# Designing a minibinder against precorrin-2 dehydrogenase

This site on a Bacillaceae precorrin-2 dehydrogenase posed a largely polar problem: lysines and arginines surround loops rich in exposed backbone and hydroxyl groups. A binder had to replace the water around those groups while finding some nonpolar surface to rest on.

Target sequence: MTTPLMIKLDAKKCVIFGGGKVATRKVKFLLEEGADLTIISENISEELQALIPRFHYVNISINNFDEILTYIPTNCFLAVVATNNRELNERIANKVSIHVPLINIVDNQYSSNFYFPAYIKQGHLKIAVSTSGASPKLAKTIKQHLQKEFGPEYKDYLEQLQTEREWALRNLHTETERKAHLQKITKFPLNKER

Starting binder, 82 residues: GRLAEVDKAYYRAREELDLDYDEADFAGTDFRTPAGVLEVLKFWADDLKEQGDTPEGRRKYAELKAIMREYLTDEEYEAVTR

The predicted pose of the binder on its target:
Amino acid sequence: MTTPLMIKLDAKKCVIFGGGKVATRKVKFLLEEGADLTIISENISEELQALIPRFHYVNISINNFDEILTYIPTNCFLAVVATNNRELNERIANKVSIHVPLINIVDNQYSSNFYFPAYIKQGHLKIAVSTSGASPKLAKTIKQHLQKEFGPEYKDYLEQLQTEREWALRNLHTETERKAHLQKITKFPLNKER
Amino acid sequence: GRLAEVDKAYYRAREELDLDYDEADFAGTDFRTPAGVLEVLKFWADDLKEQGDTPEGRRKYAELKAIMREYLTDEEYEAVTR
Repeated sequence: MTTPLMIKLDAKKCVIFGGGKVATRKVKFLLEEGADLTIISENISEELQALIPRFHYVNISINNFDEILTYIPTNCFLAVVATNNRELNERIANKVSIHVPLINIVDNQYSSNFYFPAYIKQGHLKIAVSTSGASPKLAKTIKQHLQKEFGPEYKDYLEQLQTEREWALRNLHTETERKAHLQKITKFPLNKER
Repeated sequence: GRLAEVDKAYYRAREELDLDYDEADFAGTDFRTPAGVLEVLKFWADDLKEQGDTPEGRRKYAELKAIMREYLTDEEYEAVTR
């Protein structure tokens, strides 16, 4: 049973094991969220190579388990185990899980303690969708609907609202004035057809 | 066993076709069983069939079917592609 939470990842030490397509997607996500990211893998994709030095790359065979803990950053907050080998993923997870509060193993949901949901981002707008396993198809359909409903225009709009909020806090000195101003400039939906 | 063969299809499809799923809605799926892994393969097959209006969707579905044909039994293949 899972519960949605918003987690601060900016500057948090995170580690990913693997260098394939799945690892690449997790790398991009974590870098976009500002994580201090280490990748441990024998090989990384061309796509990941293009992102160096945005992460710390440890080029080592993951089969060297006696050394694996020495490459995990001190006070590592989150780990993703994303190799293309189930047995290897289990061995990594067993060794790493007691040293990291959050761990995701992409092919072992029982040993994971957090999961990546259906997710939409438009700048400051972040929406996560889960049906708690009842219907992965419905979760995806809802995500696609929300992507159409909450388009790229929300990025600029929320940047504008953030600026207006900062201005109101500096320049309007009563709660009543701030509330009235922010209510006046807040629009929903942005699309008139909605 | 069957898990090893189903895994080969799963890992090849995942890597070669760059396939993904929303993990939170598979948190209760038992990936230690063939049935659990087949559930993800079916999710991908259904999704790619719905993209059949695009050349990329058609190409990926054909490639997924070819990968699954190599490793799945006829019964598993039919269940996933139905």

Every structure and outcome here was computed, and none rests on a binding measurement. The starting binder met the target through its first two helices and the long loop between them. Each mutant was built on and compared with the working design, the best one so far. All mutations are in the binder.

## 1. R14W and E15A

In the first helix, R14 hydrogen-bonded to target T83 and N84, and E15 to target K21 and N84. Together the mutations appeared to impair predicted binding. W14 lay against target V22 and V106, while A15 only grazed K21. The added nonpolar contact probably could not repay the lost hydrogen bonds.

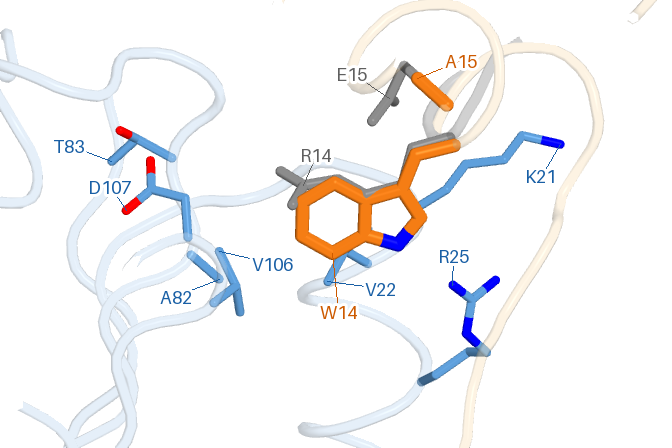
R14W and E15A near target K21, V22, T83 and V106, with old side chains gray, new ones orange and target residues blue. These views use one predicted model apiece and draw its polar contacts as dashes; the text follows the consensus of the predictions, so the two can differ.

## 2. F31Y and F43P

Loop residue F31 rested on target D107 and Q109, and F43, in the second helix, on target P136. This mutant's predicted binding was greatly diminished. Y31 kept the old contacts, but P43 had no lasting contact. Proline may have disturbed the helix, although neither mutation was tested alone.

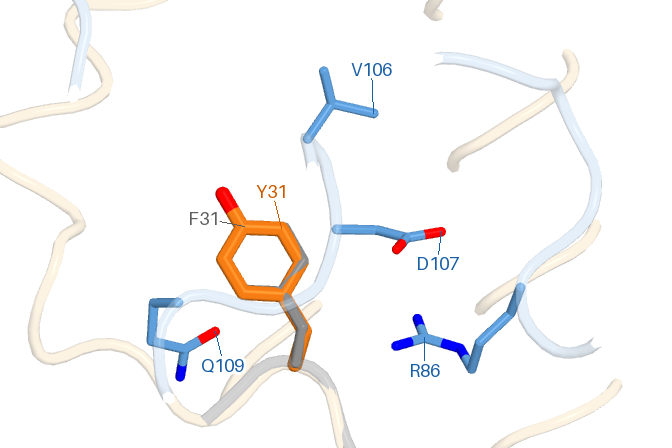
F31Y beside target R86, D107 and Q109.

## 3. A24K

Loop residue A24 paired its backbone with target F116 and touched P117. When A24K was applied, predicted binding went down sharply. The lysine reached target V129 and S130, but binder residues 23 and 24 both lost their backbone bonds to F116. Accommodating a long side chain probably pulled the loop out of alignment.

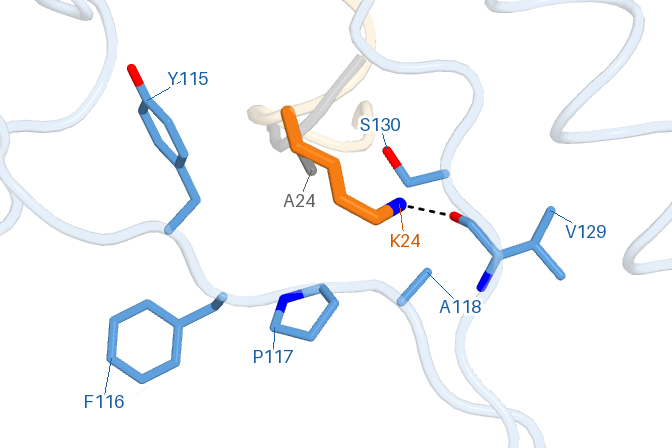
A24K among target F116, P117, V129 and S130.

## 4. E23D

E23, in the loop, formed a salt bridge with target K26 and hydrogen bonds with N104 and the F116 backbone. The binder bearing E23D was predicted to perform like the working design and was not adopted. The shorter aspartate lost K26 but kept N104 and the backbone pairing, suggesting that the salt bridge was dispensable.

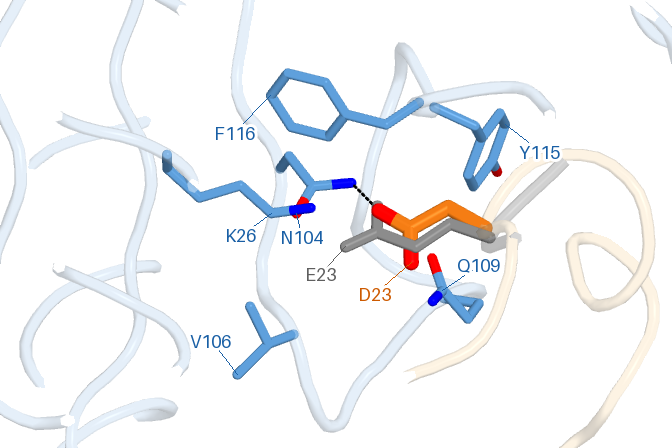
E23D near target K26, N104 and F116.

## 5. L19Y

Loop residue L19 bonded to target R25 through its backbone. L19Y appeared to impair predicted binding severely. The tyrosine kept that bond and reached target K140, but binder D20 lost its salt bridge to R25 and A24 its pairing with F116. The larger ring may have rearranged the loop.

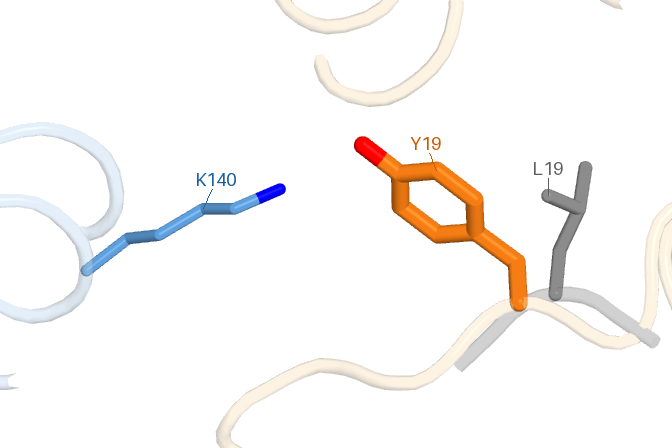
L19Y with target K140.

## 6. E23N and F26W

E23 linked target K26, N104 and F116, while F26, further along the loop, covered target P136. Predicted binding was preserved, and the working design stood. N23 retained the N104 bond and backbone pairing, and W26 still covered P136. Position 23 apparently did not need a charge in this combination.

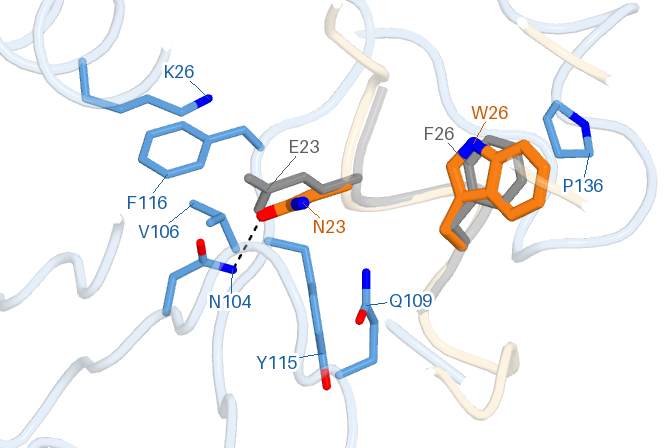
E23N and F26W with target N104, F116 and P136.

## 7. E23K and A24V

E23 and A24 both paired with the backbone of target F116. With these mutations applied, predicted binding fell steeply. Both pairings vanished: K23 barely reached the target and V24 moved to target P136. Repulsion from target K26, crowding by the branched valine, or both could have displaced the loop.

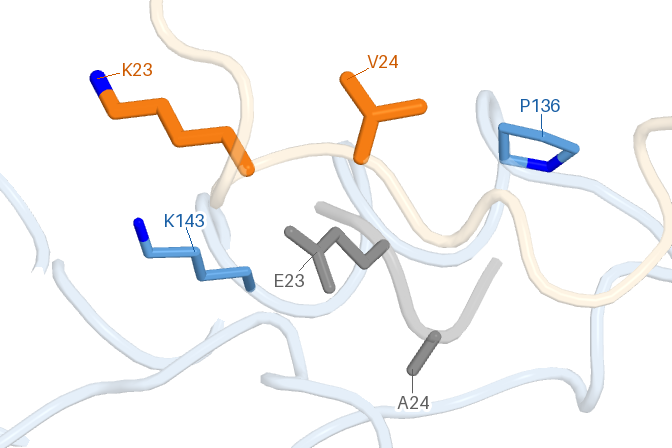
E23K and A24V near target P136 and K143, with the old binder overlaid on the new pose.

## 8. D18Y and L19E

At the start of the loop, D18 formed a salt bridge with target R25, which also bonded to the L19 backbone. The binder bearing both mutations fell far short of the working design in the predictions. E19 merely lay against R25, Y18 brushed target K140, and binder R14 lost its bonds to target T83 and N84. Moving the acid along the chain apparently failed to reproduce the original geometry.

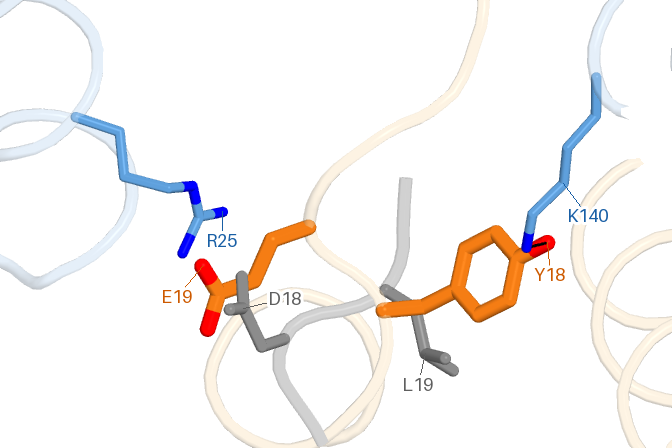
D18Y and L19E near target R25 and K140, with the old binder overlaid on the new pose.

## 9. A27I

Loop residue A27 touched target Y115. A27I appeared to have little effect on predicted binding and was not kept. Isoleucine touched the same ring, while binder E23 lost contact with it. There seemed to be room here, but no reward for filling it.

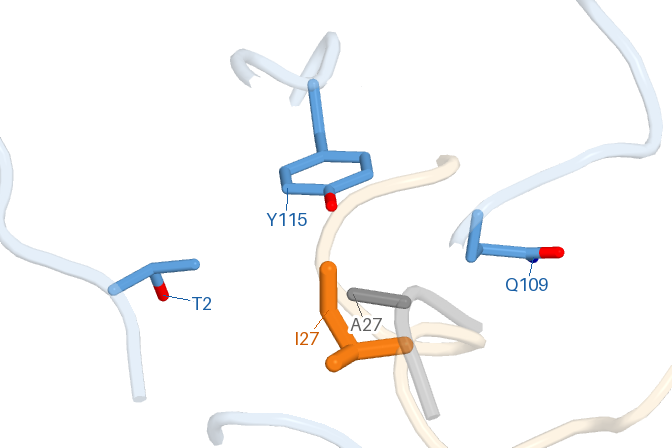
A27I beside target Y115 and Q109.

## 10. E15Q and D25P

Helical E15 bonded to target K21 and N84. Loop residue D25 bonded to the target S130 and T131 side chains and the backbone from T131 to G133. The mutant's predicted binding was much diminished. Q15 kept the N84 bond, but P25 only touched target P136. Proline has no carboxylate to satisfy that polar pocket, making it the likelier cause, though it was not isolated.

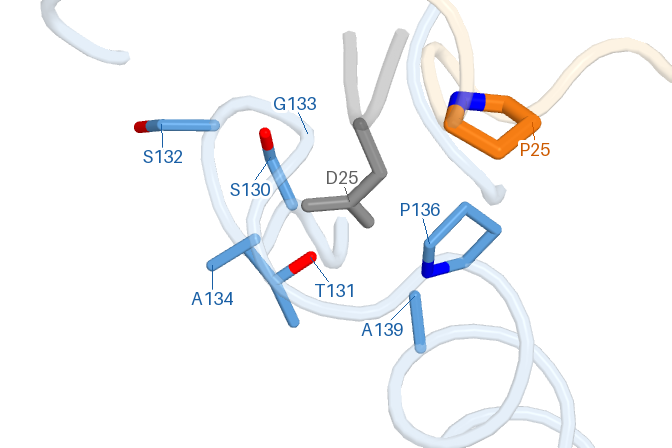
D25P beside target S130, T131, S132, G133 and P136.

## 11. F26L

The ring of loop residue F26 lay on target P136. When F26L was applied, predicted binding went down. Leucine still touched P136, but binder D25 lost contact with target G133. Aromatic faces stack well on proline, which may explain why tryptophan had been tolerated and leucine was not.

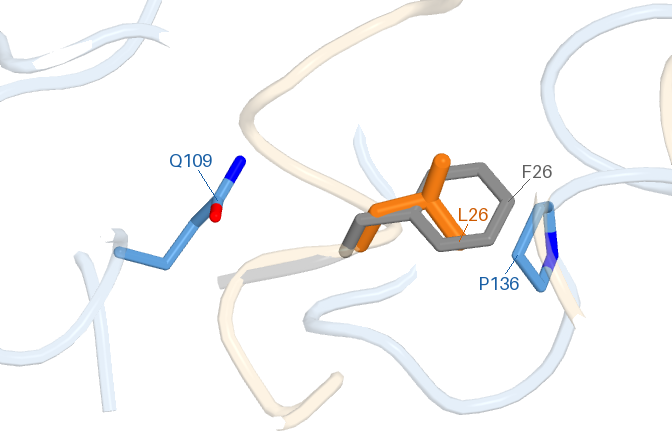
F26L near target P136 and Q109.

## 12. F43I

F43 met target P136 from the second helix. The binder bearing F43I was predicted to underperform the working design. Isoleucine touched target K137 instead, suggesting that it lacked the reach or flat face needed to cover the proline.

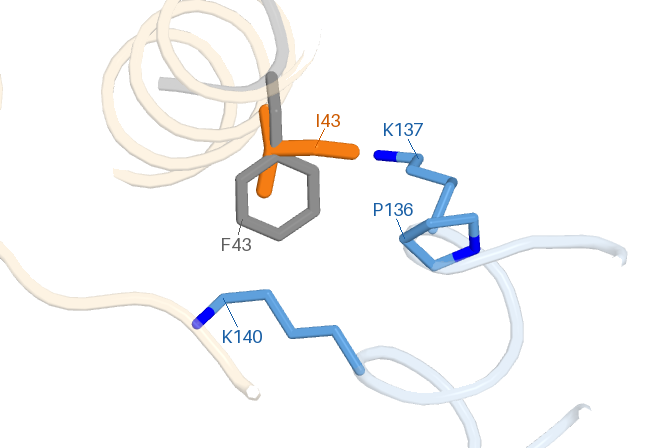
F43I with target P136, K137 and K140.

## 13. D7Q and Y11Q

In the first helix, D7 formed a salt bridge with target R86, while Y11 lay against N84 and R86 and bonded to D107. The pair appeared to impair predicted binding. Both glutamines made only glancing contact, and binder R14 lost its bonds to target T83 and N84. Losing the charge and the ring together probably loosened this helix from the target.

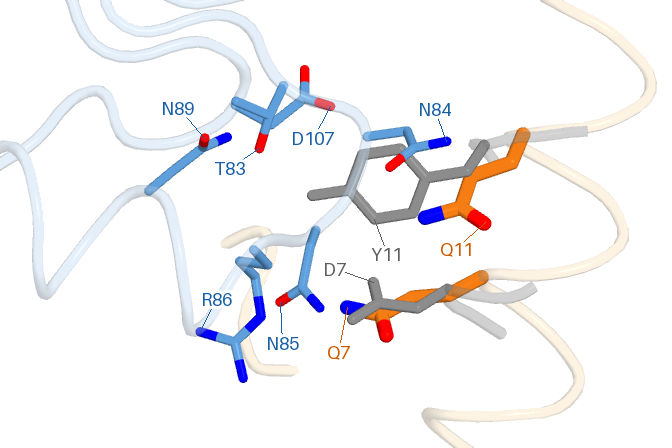
D7Q and Y11Q near target N84, R86 and D107.

## 14. Y11H and A24F

Helical Y11 bonded to target D107, and loop residue A24 paired with target F116. Predicted binding was strongly diminished. H11 kept the D107 bond but lost target R86, while F24 left F116 for target K140. As with lysine and valine, bulk at position 24 may have broken the pairing, though Y11H could also have contributed.

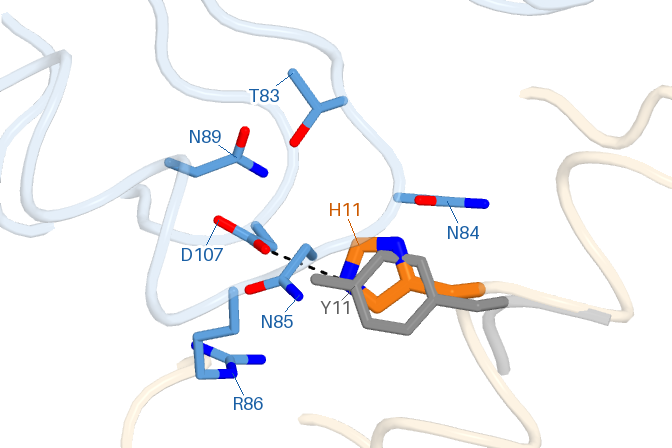
Y11H near target N84, R86 and D107.

## 15. L3M and Y21I

L3, in the first helix, had no lasting target contact, and loop residue Y21 bonded to the target V106 backbone. With both mutations applied, predicted binding went up, and this mutant became the working design. M3 reached target R86, while I21 made no persistent contact. The contacts did not clearly explain the gain, and neither mutation could be credited alone.

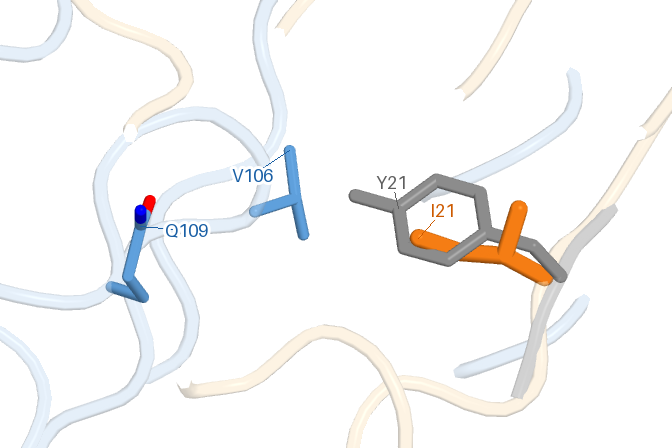
Y21I near target V106 and Q109.

## 16. D22P

In the new working design, loop residue D22 touched target P117 and A118 and formed a salt bridge with K143. The binder bearing D22P was predicted to outperform that design and replaced it. Proline gave up the salt bridge and settled against target A118 and P136. Its nonpolar ring probably suited those neighbors, and its rigidity may have prepared residues 23 and 24 for backbone pairing.

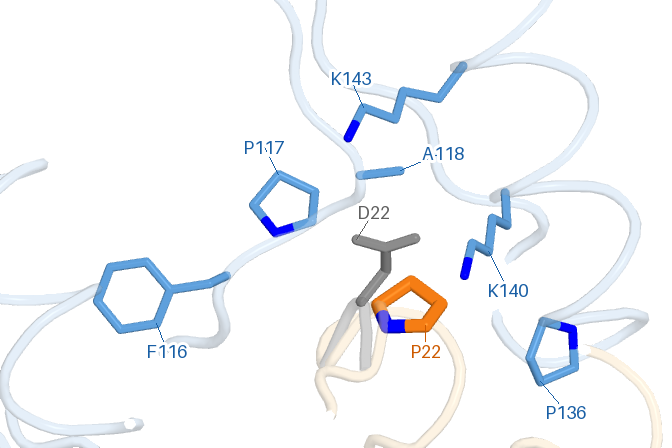
D22P among target P117, A118, P136 and K143.

## 17. L19V and F31Y

Both loop residues made backbone hydrogen bonds, L19 to target R25 and F31 to target R86. The mutations appeared to impair predicted binding and were dropped. Both bonds survived, although binder Y11 lost its bond to the R86 backbone. The contacts offered little further explanation.

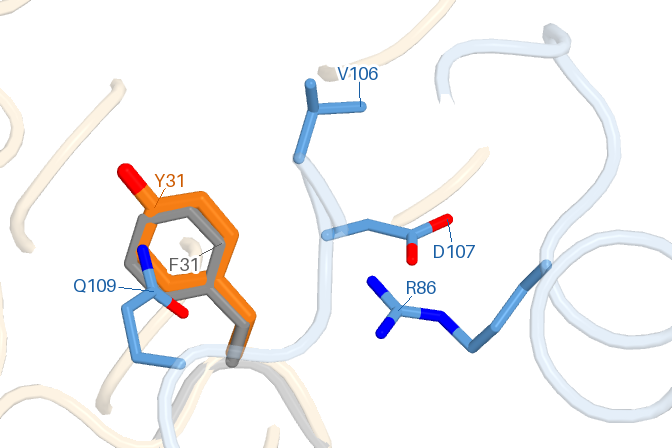
F31Y beside target R86, D107 and Q109.

## 18. Y10R and E23Y

Y10, in the first helix, skimmed target V106 and D107, while loop residue E23 engaged target K26, N104 and F116. This mutant's predicted binding was diminished, so it was set aside. R10 brought positive charge close to target R86. Y23 kept the backbone pairing but lost K26 and N104. Either the repulsion or the missing N104 bond, which D23 and N23 had retained, could have been responsible.

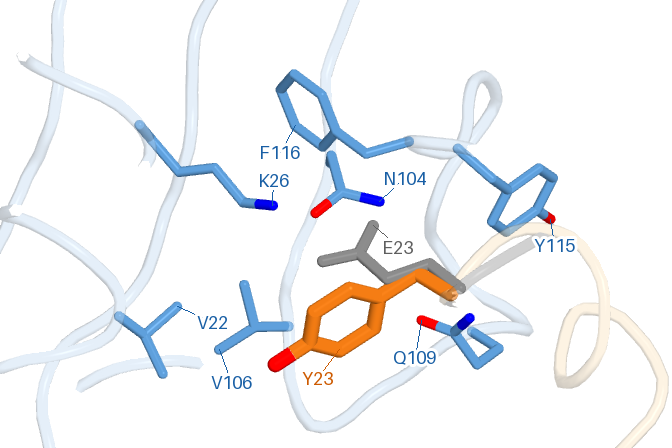
E23Y near target K26, N104, V106 and F116.

## What this target wants from a binder

The best design carried L3M, Y21I and D22P. It was predicted to bind far better than the starting binder, with a confidently modelled interface, although M3 showed no steady contact in that final model.

Final binder: GRMAEVDKAYYRAREELDLDIPEADFAGTDFRTPAGVLEVLKFWADDLKEQGDTPEGRRKYAELKAIMREYLTDEEYEAVTR

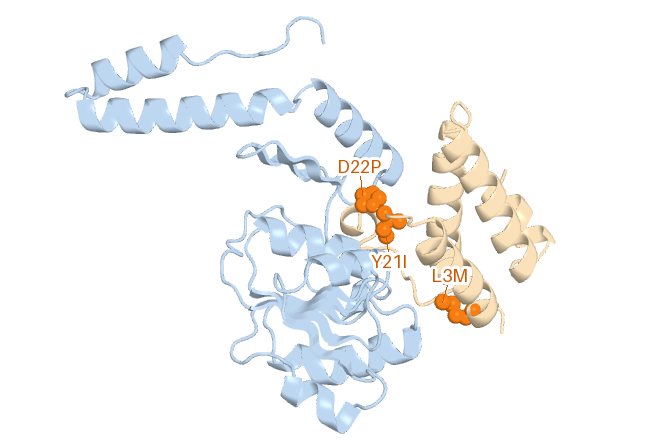
The final complex, with the target pale blue, the binder pale orange and the mutated side chains as orange spheres.

The predictions favored a loop aligned with the target F116 backbone. That meant proline at binder position 22, a polar side chain at 23 able to bond to target N104, and alanine at 24. They also favored keeping D25 in the target's S130–G133 pocket and aromatic rings at 26 and 43 against target P136.

Elsewhere, they favored retaining D7, Y11, R14 and E15 against the target's K21, T83–R86 and D107 surface, and D18 and L19 beside target R25, though most of this evidence came from paired mutations. Binder D20, D47 and E50 formed salt bridges with target R25, K140 and K137, respectively, but were never varied.

The predictions disfavored bulk at 24, replacing L19, aliphatic substitutes for the rings on P136, and mutants placing positive charge at 10 or 23. Individual salt bridges at 22 and 23 proved expendable in the models, whereas every mutant that lost backbone pairing with target F116 was predicted to bind far worse.